# Reading a minibinder interface against a Trichoderma HTH CENPB-type domain-containing protein

Our target is an HTH CENPB-type domain-containing protein from Trichoderma, or possibly one domain of it: MPEYTEDNVLSALKDIESGLSQRKASQRWKVPRATLQKRLSGGVTRRQANEHKQRLSKDKEHHLAQWILASDELGFPPSYQEVRDFAAKVVKAGGDDEPLGKAWLENFIRRNTQLKNVKWPHLKGAEGAS

And here is our starting design, a helical minibinder of 67 residues: SEEMYRHFRRMAATPEGVERLASLLDRFREAFVQLFGLRPSPEVYRAGPHFGRIVEAAERVLREVEQ

A model of the two together, with the target as the first chain:
């Protein structure tokens, strides 16, 4: 059924974020309005969509994991927020400026099971609500 | 930070500990090089202060134990 790509959906969402109506964004990018509404619902839909993408190459994820493991063995594992901030810089260096969400980090750890033994600091505050 | 420095200095209290610290720091840096393809830049240090604090503290200790 869908004759549109994920790139079209993301472009439509970007335009909506910038102030274009859902109707005009749907028409411009040929993405059904219901698809855009699904992605926008609850105010977290765009973040959830970004959380499901693999934003780093497999090789980059391996090296990020090795960085975390070395930091843990040194006695100072990074916080979840520090990992997200660092990964965002790696992604930005590759040309992708979109923020990383909480689900991306959880999925990253799931994909890299060696990280489950890391003594992760507990996250608190604005970005770290349990 | 000062806690990191004290921790690394304690780790480096034996020759085995010095070698372990140097090896871990090398792994830590190598992962960074692989992620960015080059040595860490000042912009990357500002974006990841955790990395910068670890490198600064560990390098300080390793330099001191050579004296």
């Amino acid at each position: 059924m869908p004759e549109y790509t994920e790139d079209n959906v993301l472009s439509a969402l970007k335009d909506i974020e910038s102030g274009l109506s859902q109707r005009k964004a749907s028409q411009r990018w040929k993405v059904p309005r219901a698809t855009l509404q699904k992605r926008l619902s609850g105010g977290v839909t765009r973040r959830q969509a970004n959380e499901h993408k693999q934003r780093l190459s497999k090789d980059k994820e391996h090296h990020l994991a090795q960085w975390i493991l070395a930091s843990d063995e040194l006695g100072f594992p990074p916080s979840y927020q520090e990992v997200r901030d660092f990964a965002a810089k790696v992604v930005k260096a590759g040309g992708d400026d979109e923020p990383l969400g909480k689900a991306w980090l959880e999925n990253f750890i799931r994909r890299n099971t060696q990280l489950k033994n890391v003594k992760w600091p507990h996250l608190k505050g604005a970005e770290g609500a349990s | 930070s000062e806690e990191m420095y004290r921790h690394f200095r304690r780790m480096a209290a034996t020759p085995e500990g010095v070698e372990r610290l140097a090896s871990l720091l090398d792994r830590f840096r190598e992962a960074f090089v692989q992620l960015f393809g080059l040595r860490p830049s000042p912009e990357v240090y500002r974006a990841g202060p955790h990395f910068g604090r670890i490198v600064e503290a560990a390098e300080r200790v390793l330099r001191e134990v050579e004296q």

Let's get to know the site. On the target, a helical stretch presents K60, H63, L64, W67, A70, S71, E73 and L74. A loop carries F76 and P78, and another helical stretch supplies E82, F86, K89 and V90. Binder helix 1 meets L74 and F76, helix 2 runs from L74 toward K60 and F86, helix 3 touches K89, and helix 4 reaches W67, the loop and E82.

To keep the chains apart, remember that every target residue I mention is numbered 60 or higher, and every binder residue lower. All the structures and outcomes are predictions, and none rests on a binding measurement. Each variant is made from, and compared with, the best design so far, which I call the incumbent.

## R20N

We begin in helix 2 with R20N, which ranks about level with the start. The arginine only grazes target E73 and the shorter asparagine makes no lasting contact, so little seems to be at stake.

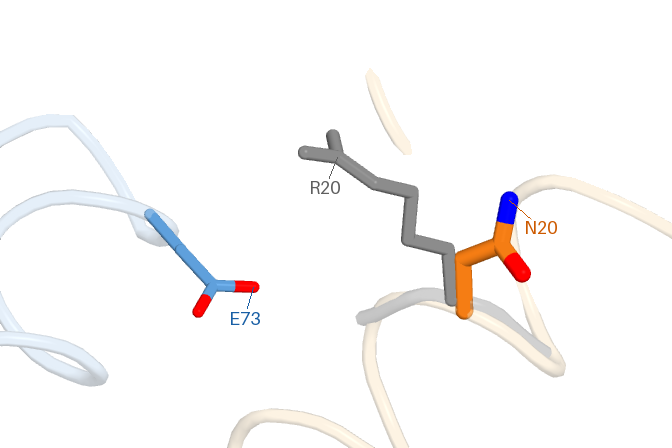
R20N beside target E73, with the old side chain in gray, the new one in orange and the target in blue. Dashes in these pictures mark polar contacts in a single prediction; the text follows the consensus of the predictions, so the two can differ.

## L35Q

Farther along helix 2, L35Q ranks worse. Leucine nestles among target K60, H63, L64, F86 and V90. Glutamine keeps the backbone hydrogen bond to K60 but stops packing against K60 and F86. A polar amide probably suits this largely greasy pocket poorly.

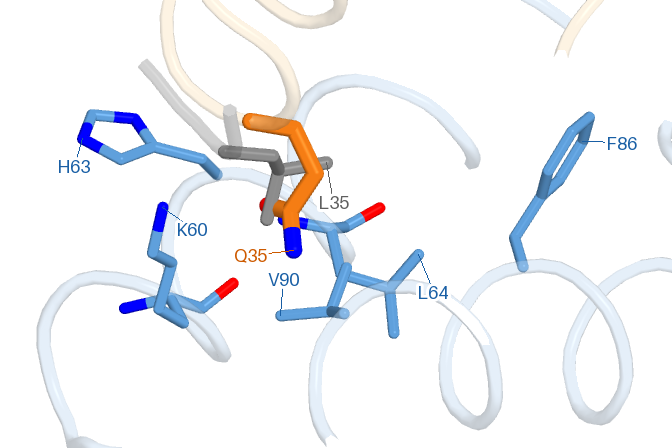
L35Q among target K60, H63, L64, F86 and V90.

## F36W

Next door, F36W scores about the same as the incumbent. Both rings cover target F86, K89 and V90, though tryptophan misses A93. The extra bulk brings no apparent benefit.

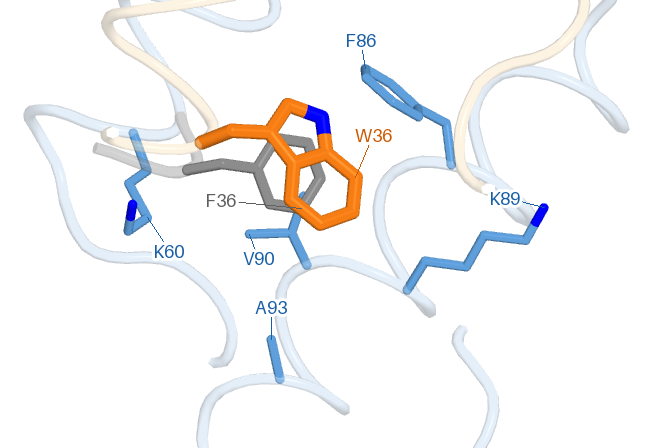
F36W with target F86, K89, V90 and A93.

## L35D

L35D scores below the incumbent. Aspartate hydrogen-bonds to target H63 but leaves the rest of leucine's pocket, and binder F36 loses K89 and A93. The likely problem is a short, charged side chain where hydrocarbon fits.

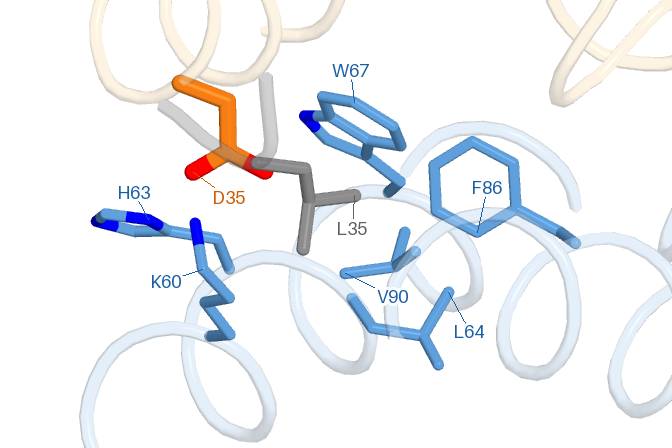
L35D with target K60, H63, L64, W67, F86 and V90.

## F28Y, Q34Y and A47Q

Taken together, F28Y, Q34Y and A47Q leave the ranking essentially unchanged. In helix 2, Y28 keeps target W67, S71 and L74 but loses A70, while Y34 still rests on H63. In helix 3, Q47 trades packing against K89 for a backbone hydrogen bond. We can't tell whether each change is neutral or their effects cancel.

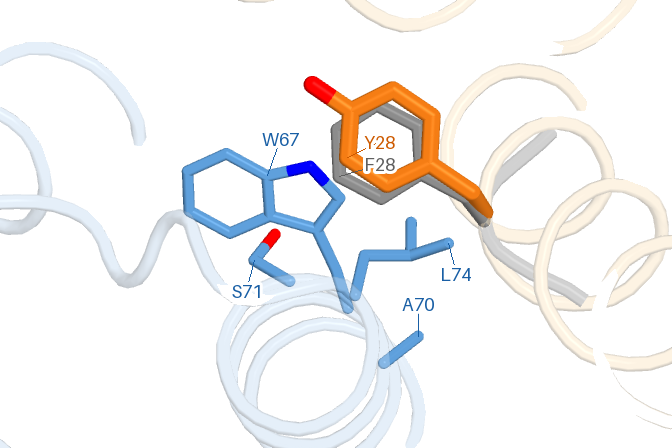
F28Y against target W67, A70, S71 and L74.

## Q34A

On its own, Q34A ranks alongside the incumbent. Even alanine touches target H63, which suggests that glutamine's amide contributes little.

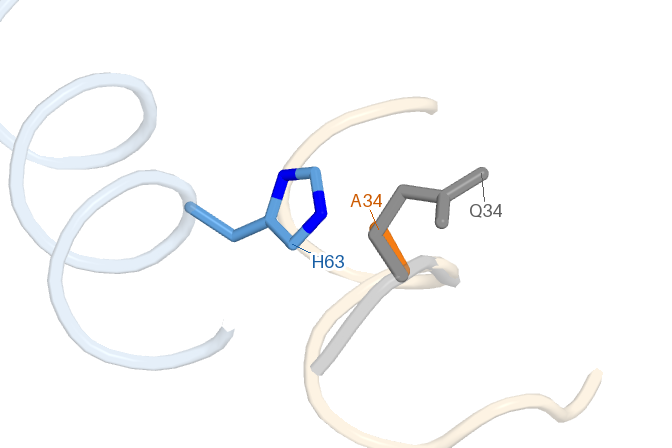
Q34A next to target H63.

## L24P

Now a proline inside helix 2: L24P scores about level. The residue keeps target L74 and exchanges E73 for A70, while binder I54 gains S71 and F76. Proline usually strains a helix, but no net cost shows here.

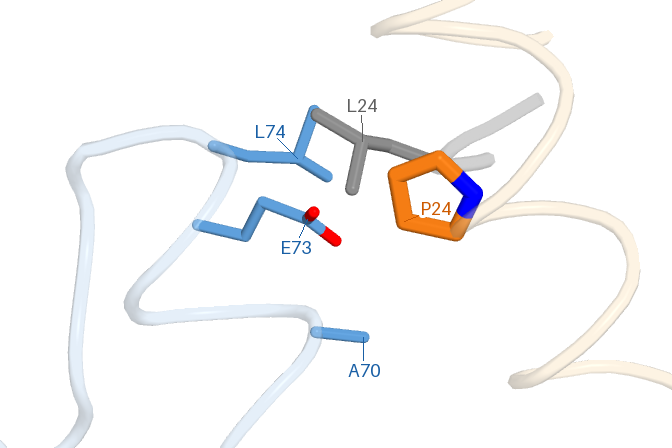
L24P with target A70, E73 and L74.

## A31L

With A31L, we get roughly a tie. Alanine in the middle of helix 2 touches target W67, and leucine adds H63 and Q66. However, binder R27 gives up its salt bridge with E73 for a hydrogen bond to Q66, so gains and losses may balance.

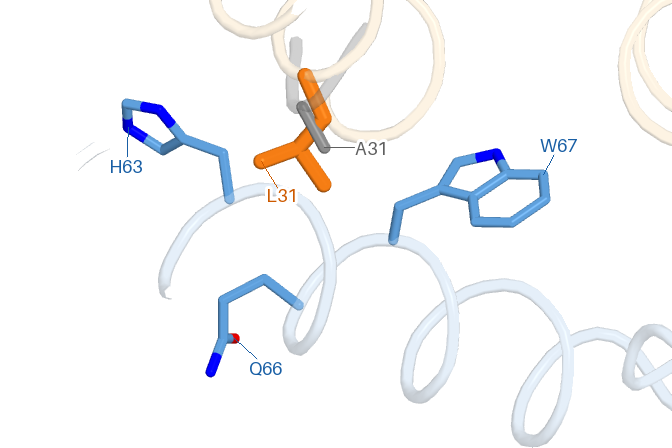
A31L beside target H63, Q66 and W67.

## Q34R

Q34R makes no real difference to the ranking. Arginine leans on target H63 as glutamine does, so this position appears to tolerate extra length and positive charge.

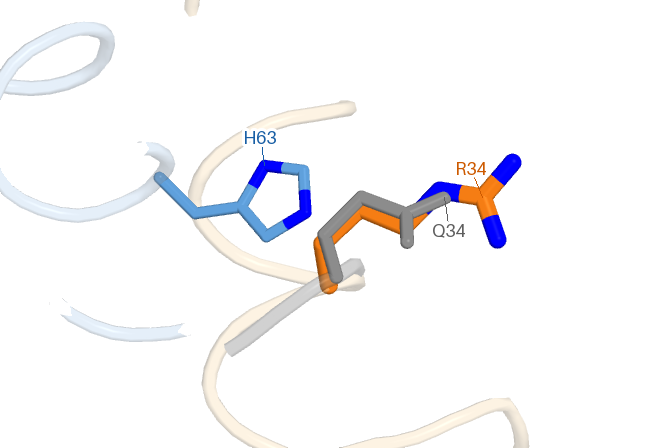
Q34R next to target H63.

## H7Y

Over in helix 1, H7Y ranks worse. Both rings lie against target F76, but only histidine hydrogen-bonds to the backbone of L74. That missing bond is a plausible cause. Binder H50 also loses its bond to S71, though that happens in variants that tie, too.

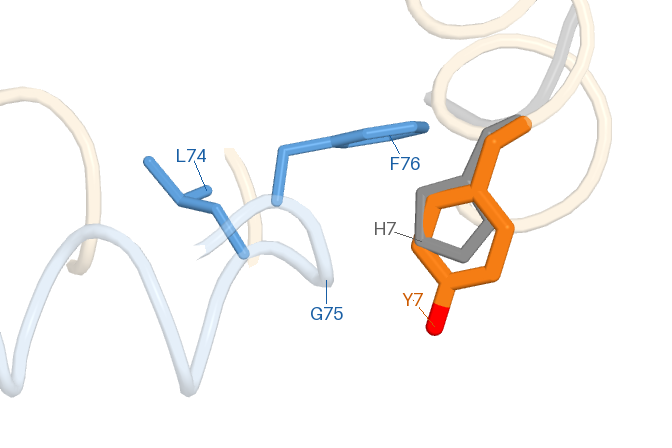
H7Y with target L74, G75 and F76.

## F8W, Q34R and F36T

The combination of F8W, Q34R and F36T scores below the incumbent. In helix 1, W8 keeps target L74 and F76 and adds a hydrogen bond to the L74 backbone. R34 stays on H63, while the small T36 retains only F86. Since Q34R is neutral alone, suspicion falls on the other two, which we can't separate.

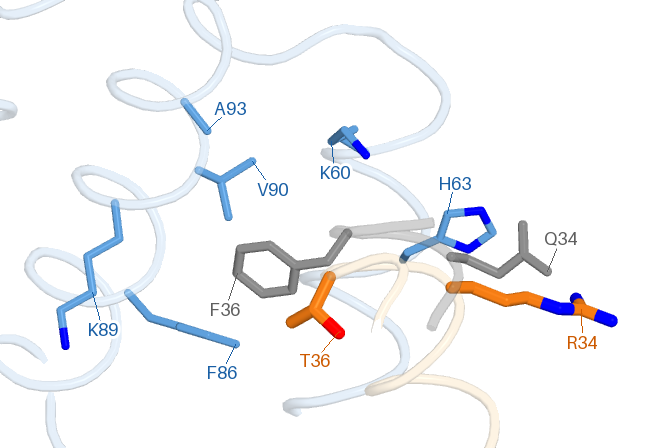
F36T and Q34R with target H63, F86, K89, V90 and A93.

## H7R, Q34E and H50Y

A variant carrying H7R, Q34E and H50Y ranks worse. R7 preserves the bond to target L74, and E34 still meets H63. The big structural difference is in helix 4. There H50 fits against W67, F76, P78 and E82, and hydrogen-bonds to S71 and the F76 backbone, whereas tyrosine merely brushes E82. Perhaps the larger ring can't fit, although this variant doesn't isolate that change.

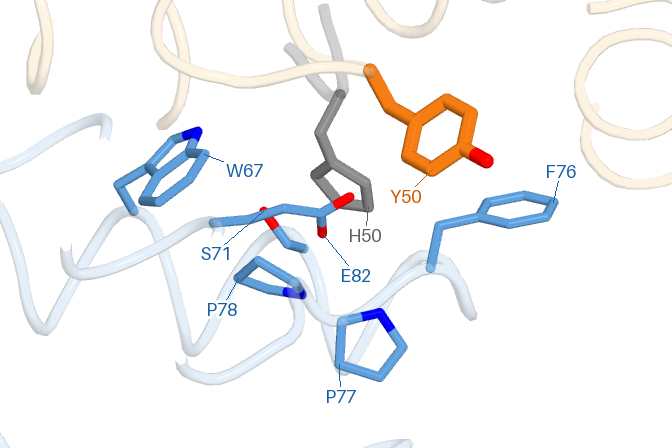
H50Y with target W67, S71, F76, P78 and E82.

## E19A, F32H and F36T

E19A, F32H and F36T, all in helix 2, together score above the start, and this variant becomes the incumbent. Position 19 has no stable target contact before or after. H32 meets target F86 as phenylalanine does, T36 again keeps only F86, and binder L35 gains W67.

These contacts don't readily explain the gain, and no single change can claim it. Notice that F36T appears in both a losing and a winning combination.

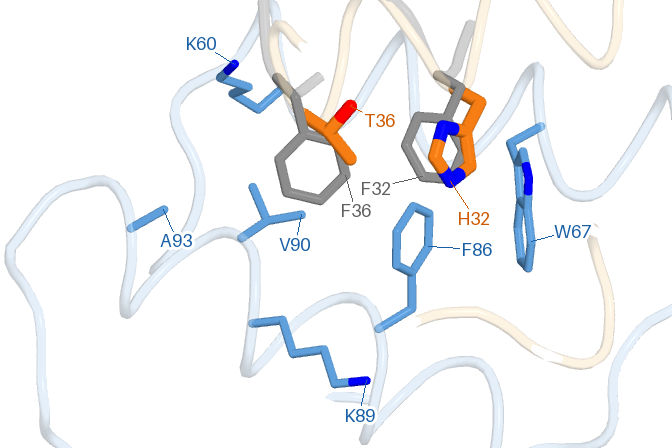
F36T and F32H with target W67, F86, K89 and V90.

## F8R

Against this new incumbent, F8R ranks far worse. Phenylalanine covers target L74 and F76, but arginine keeps only F76. Its neighbor, binder H7, also loses both its hydrogen bond to L74 and its contact with F76. A charge on this hydrophobic patch seems to unsettle the way helix 1 sits.

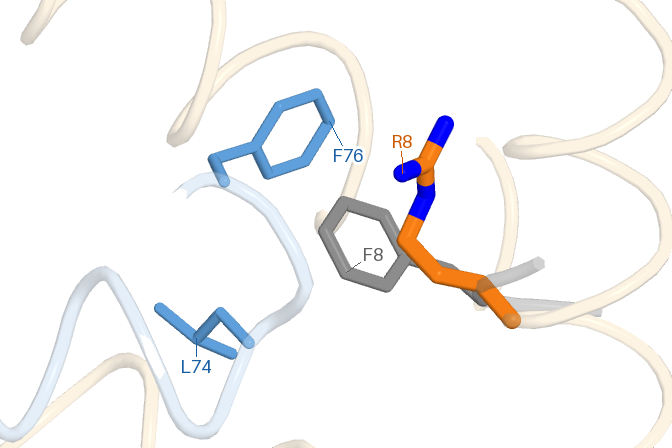
F8R beside target L74 and F76.

## R29I

R29I, in helix 2, ranks better, and we carry it forward. Neither side chain makes lasting contact with the target, so the interface offers no explanation. An effect on the binder's own fold is possible.

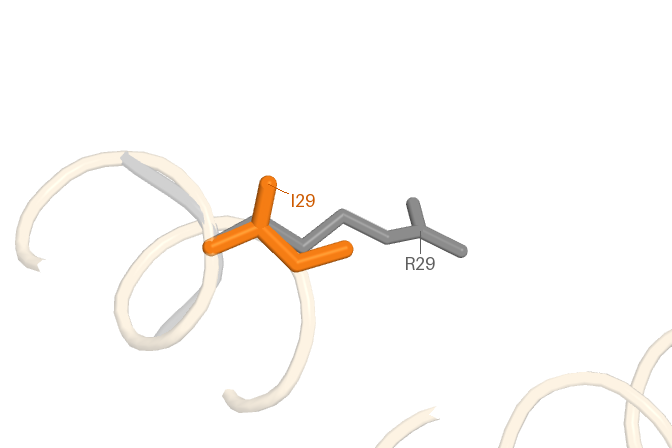
R29I, with no target residue near enough to draw.

## M4V, L24R and L35E

Combine M4V, L24R and L35E, and the design scores far below the incumbent. V4, in helix 1, still touches target F76. R24 keeps E73 and L74 and adds a hydrogen bond to the E73 backbone. But E35 loses leucine's whole pocket, the binder shifts on the target, and its F28 leaves W67. Trouble at position 35 would fit L35Q and L35D, though the other changes may contribute.

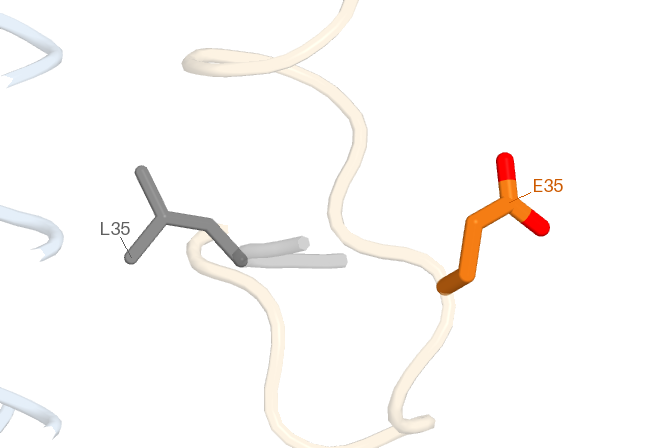
L35E, with the old binder overlaid on the new pose and no target residue near enough to draw.

## E3G, M4W and F8Y

Back in helix 1, E3G, M4W and F8Y jointly rank worse. Glycine drops a glancing contact with target F76, while W4 stays on that ring. Y8 keeps its packing and hydrogen-bonds to the L74 backbone, as binder H7 loses its own bond there. The two may compete, or glycine may loosen the helix.

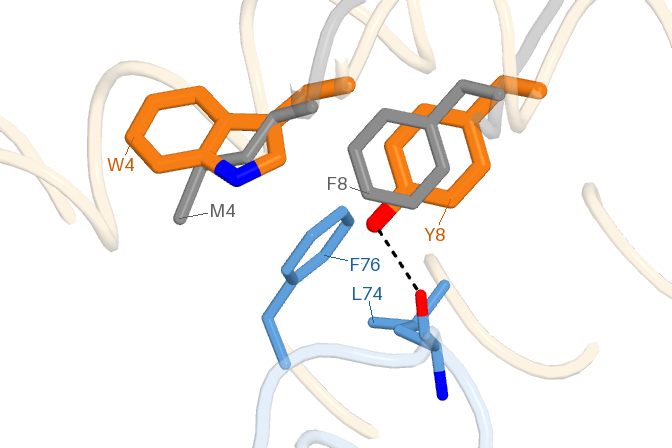
F8Y and M4W against target L74 and F76.

## H32Y

H32Y scores on a par with the incumbent, so histidine stays. Either ring rests against target F86, and although binder L35 loses W67, position 32 seems to accept both.

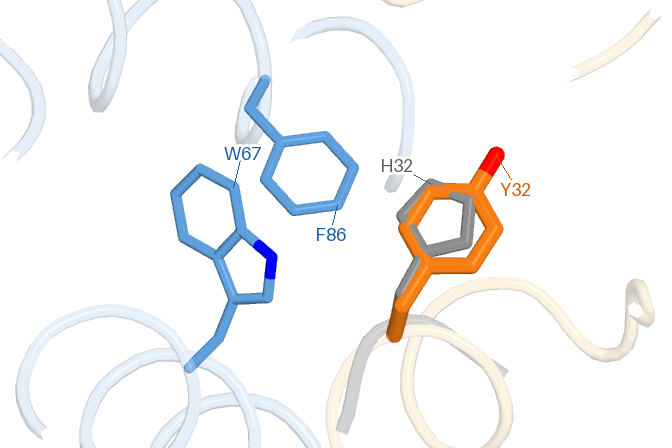
H32Y with target W67 and F86.

## G48Y

In the loop between helices 3 and 4, G48Y ranks better and is kept. Glycine makes no lasting target contact, whereas tyrosine lies against F86 and K89. Its ring probably helps by covering the phenyl group and the lysine's hydrocarbon stem, both partners of F36 in the starting design.

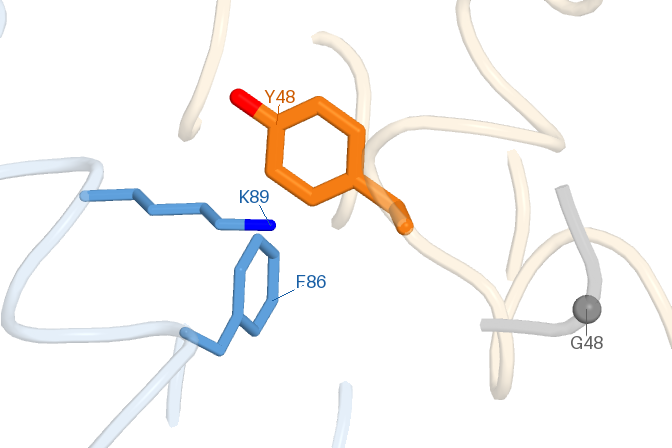
G48Y beside target F86 and K89, with the old binder overlaid on the new pose.

## E19A, R29I, F32H, F36T and G48Y together

Our best design overall carries these five changes: SEEMYRHFRRMAATPEGVARLASLLDRFIEAHVQLTGLRPSPEVYRAYPHFGRIVEAAERVLREVEQ

It ranks far better than the start, and its interface is predicted with confidence.

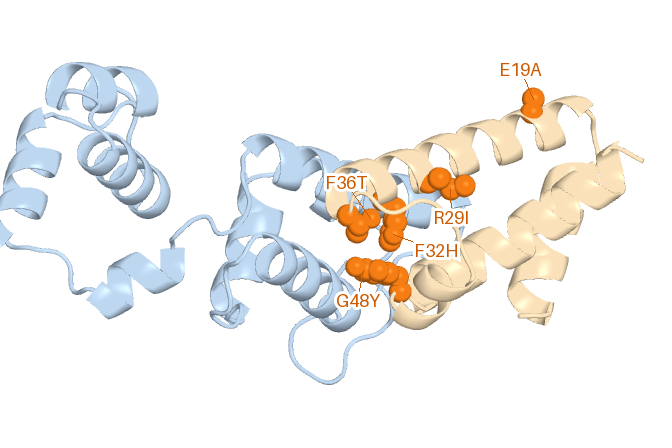
The final complex, with the target in pale blue, the binder in pale orange and side chains that differ from the start as orange spheres.

So what does this target want from a binder? The predictions favor hydrophobic anchors at both ends of the site: F8 on target L74 and F76, and L35 in the pocket around H63, L64 and F86. Between them, F28 lies over W67. They also favor tyrosine at 48, against F86 and K89, and compact histidines that hydrogen-bond to the target backbone at 7 and, less certainly, at 50.

Position 34 accepts small or large side chains, and 20, 24, 31, 32 and 36 each tolerate a substitution. Isoleucine at 29 is favored without any steady target contact. For better predicted binding, avoid polar or charged replacements for L35, arginine at 8 and tyrosine at 7, and be wary of enlarging H50.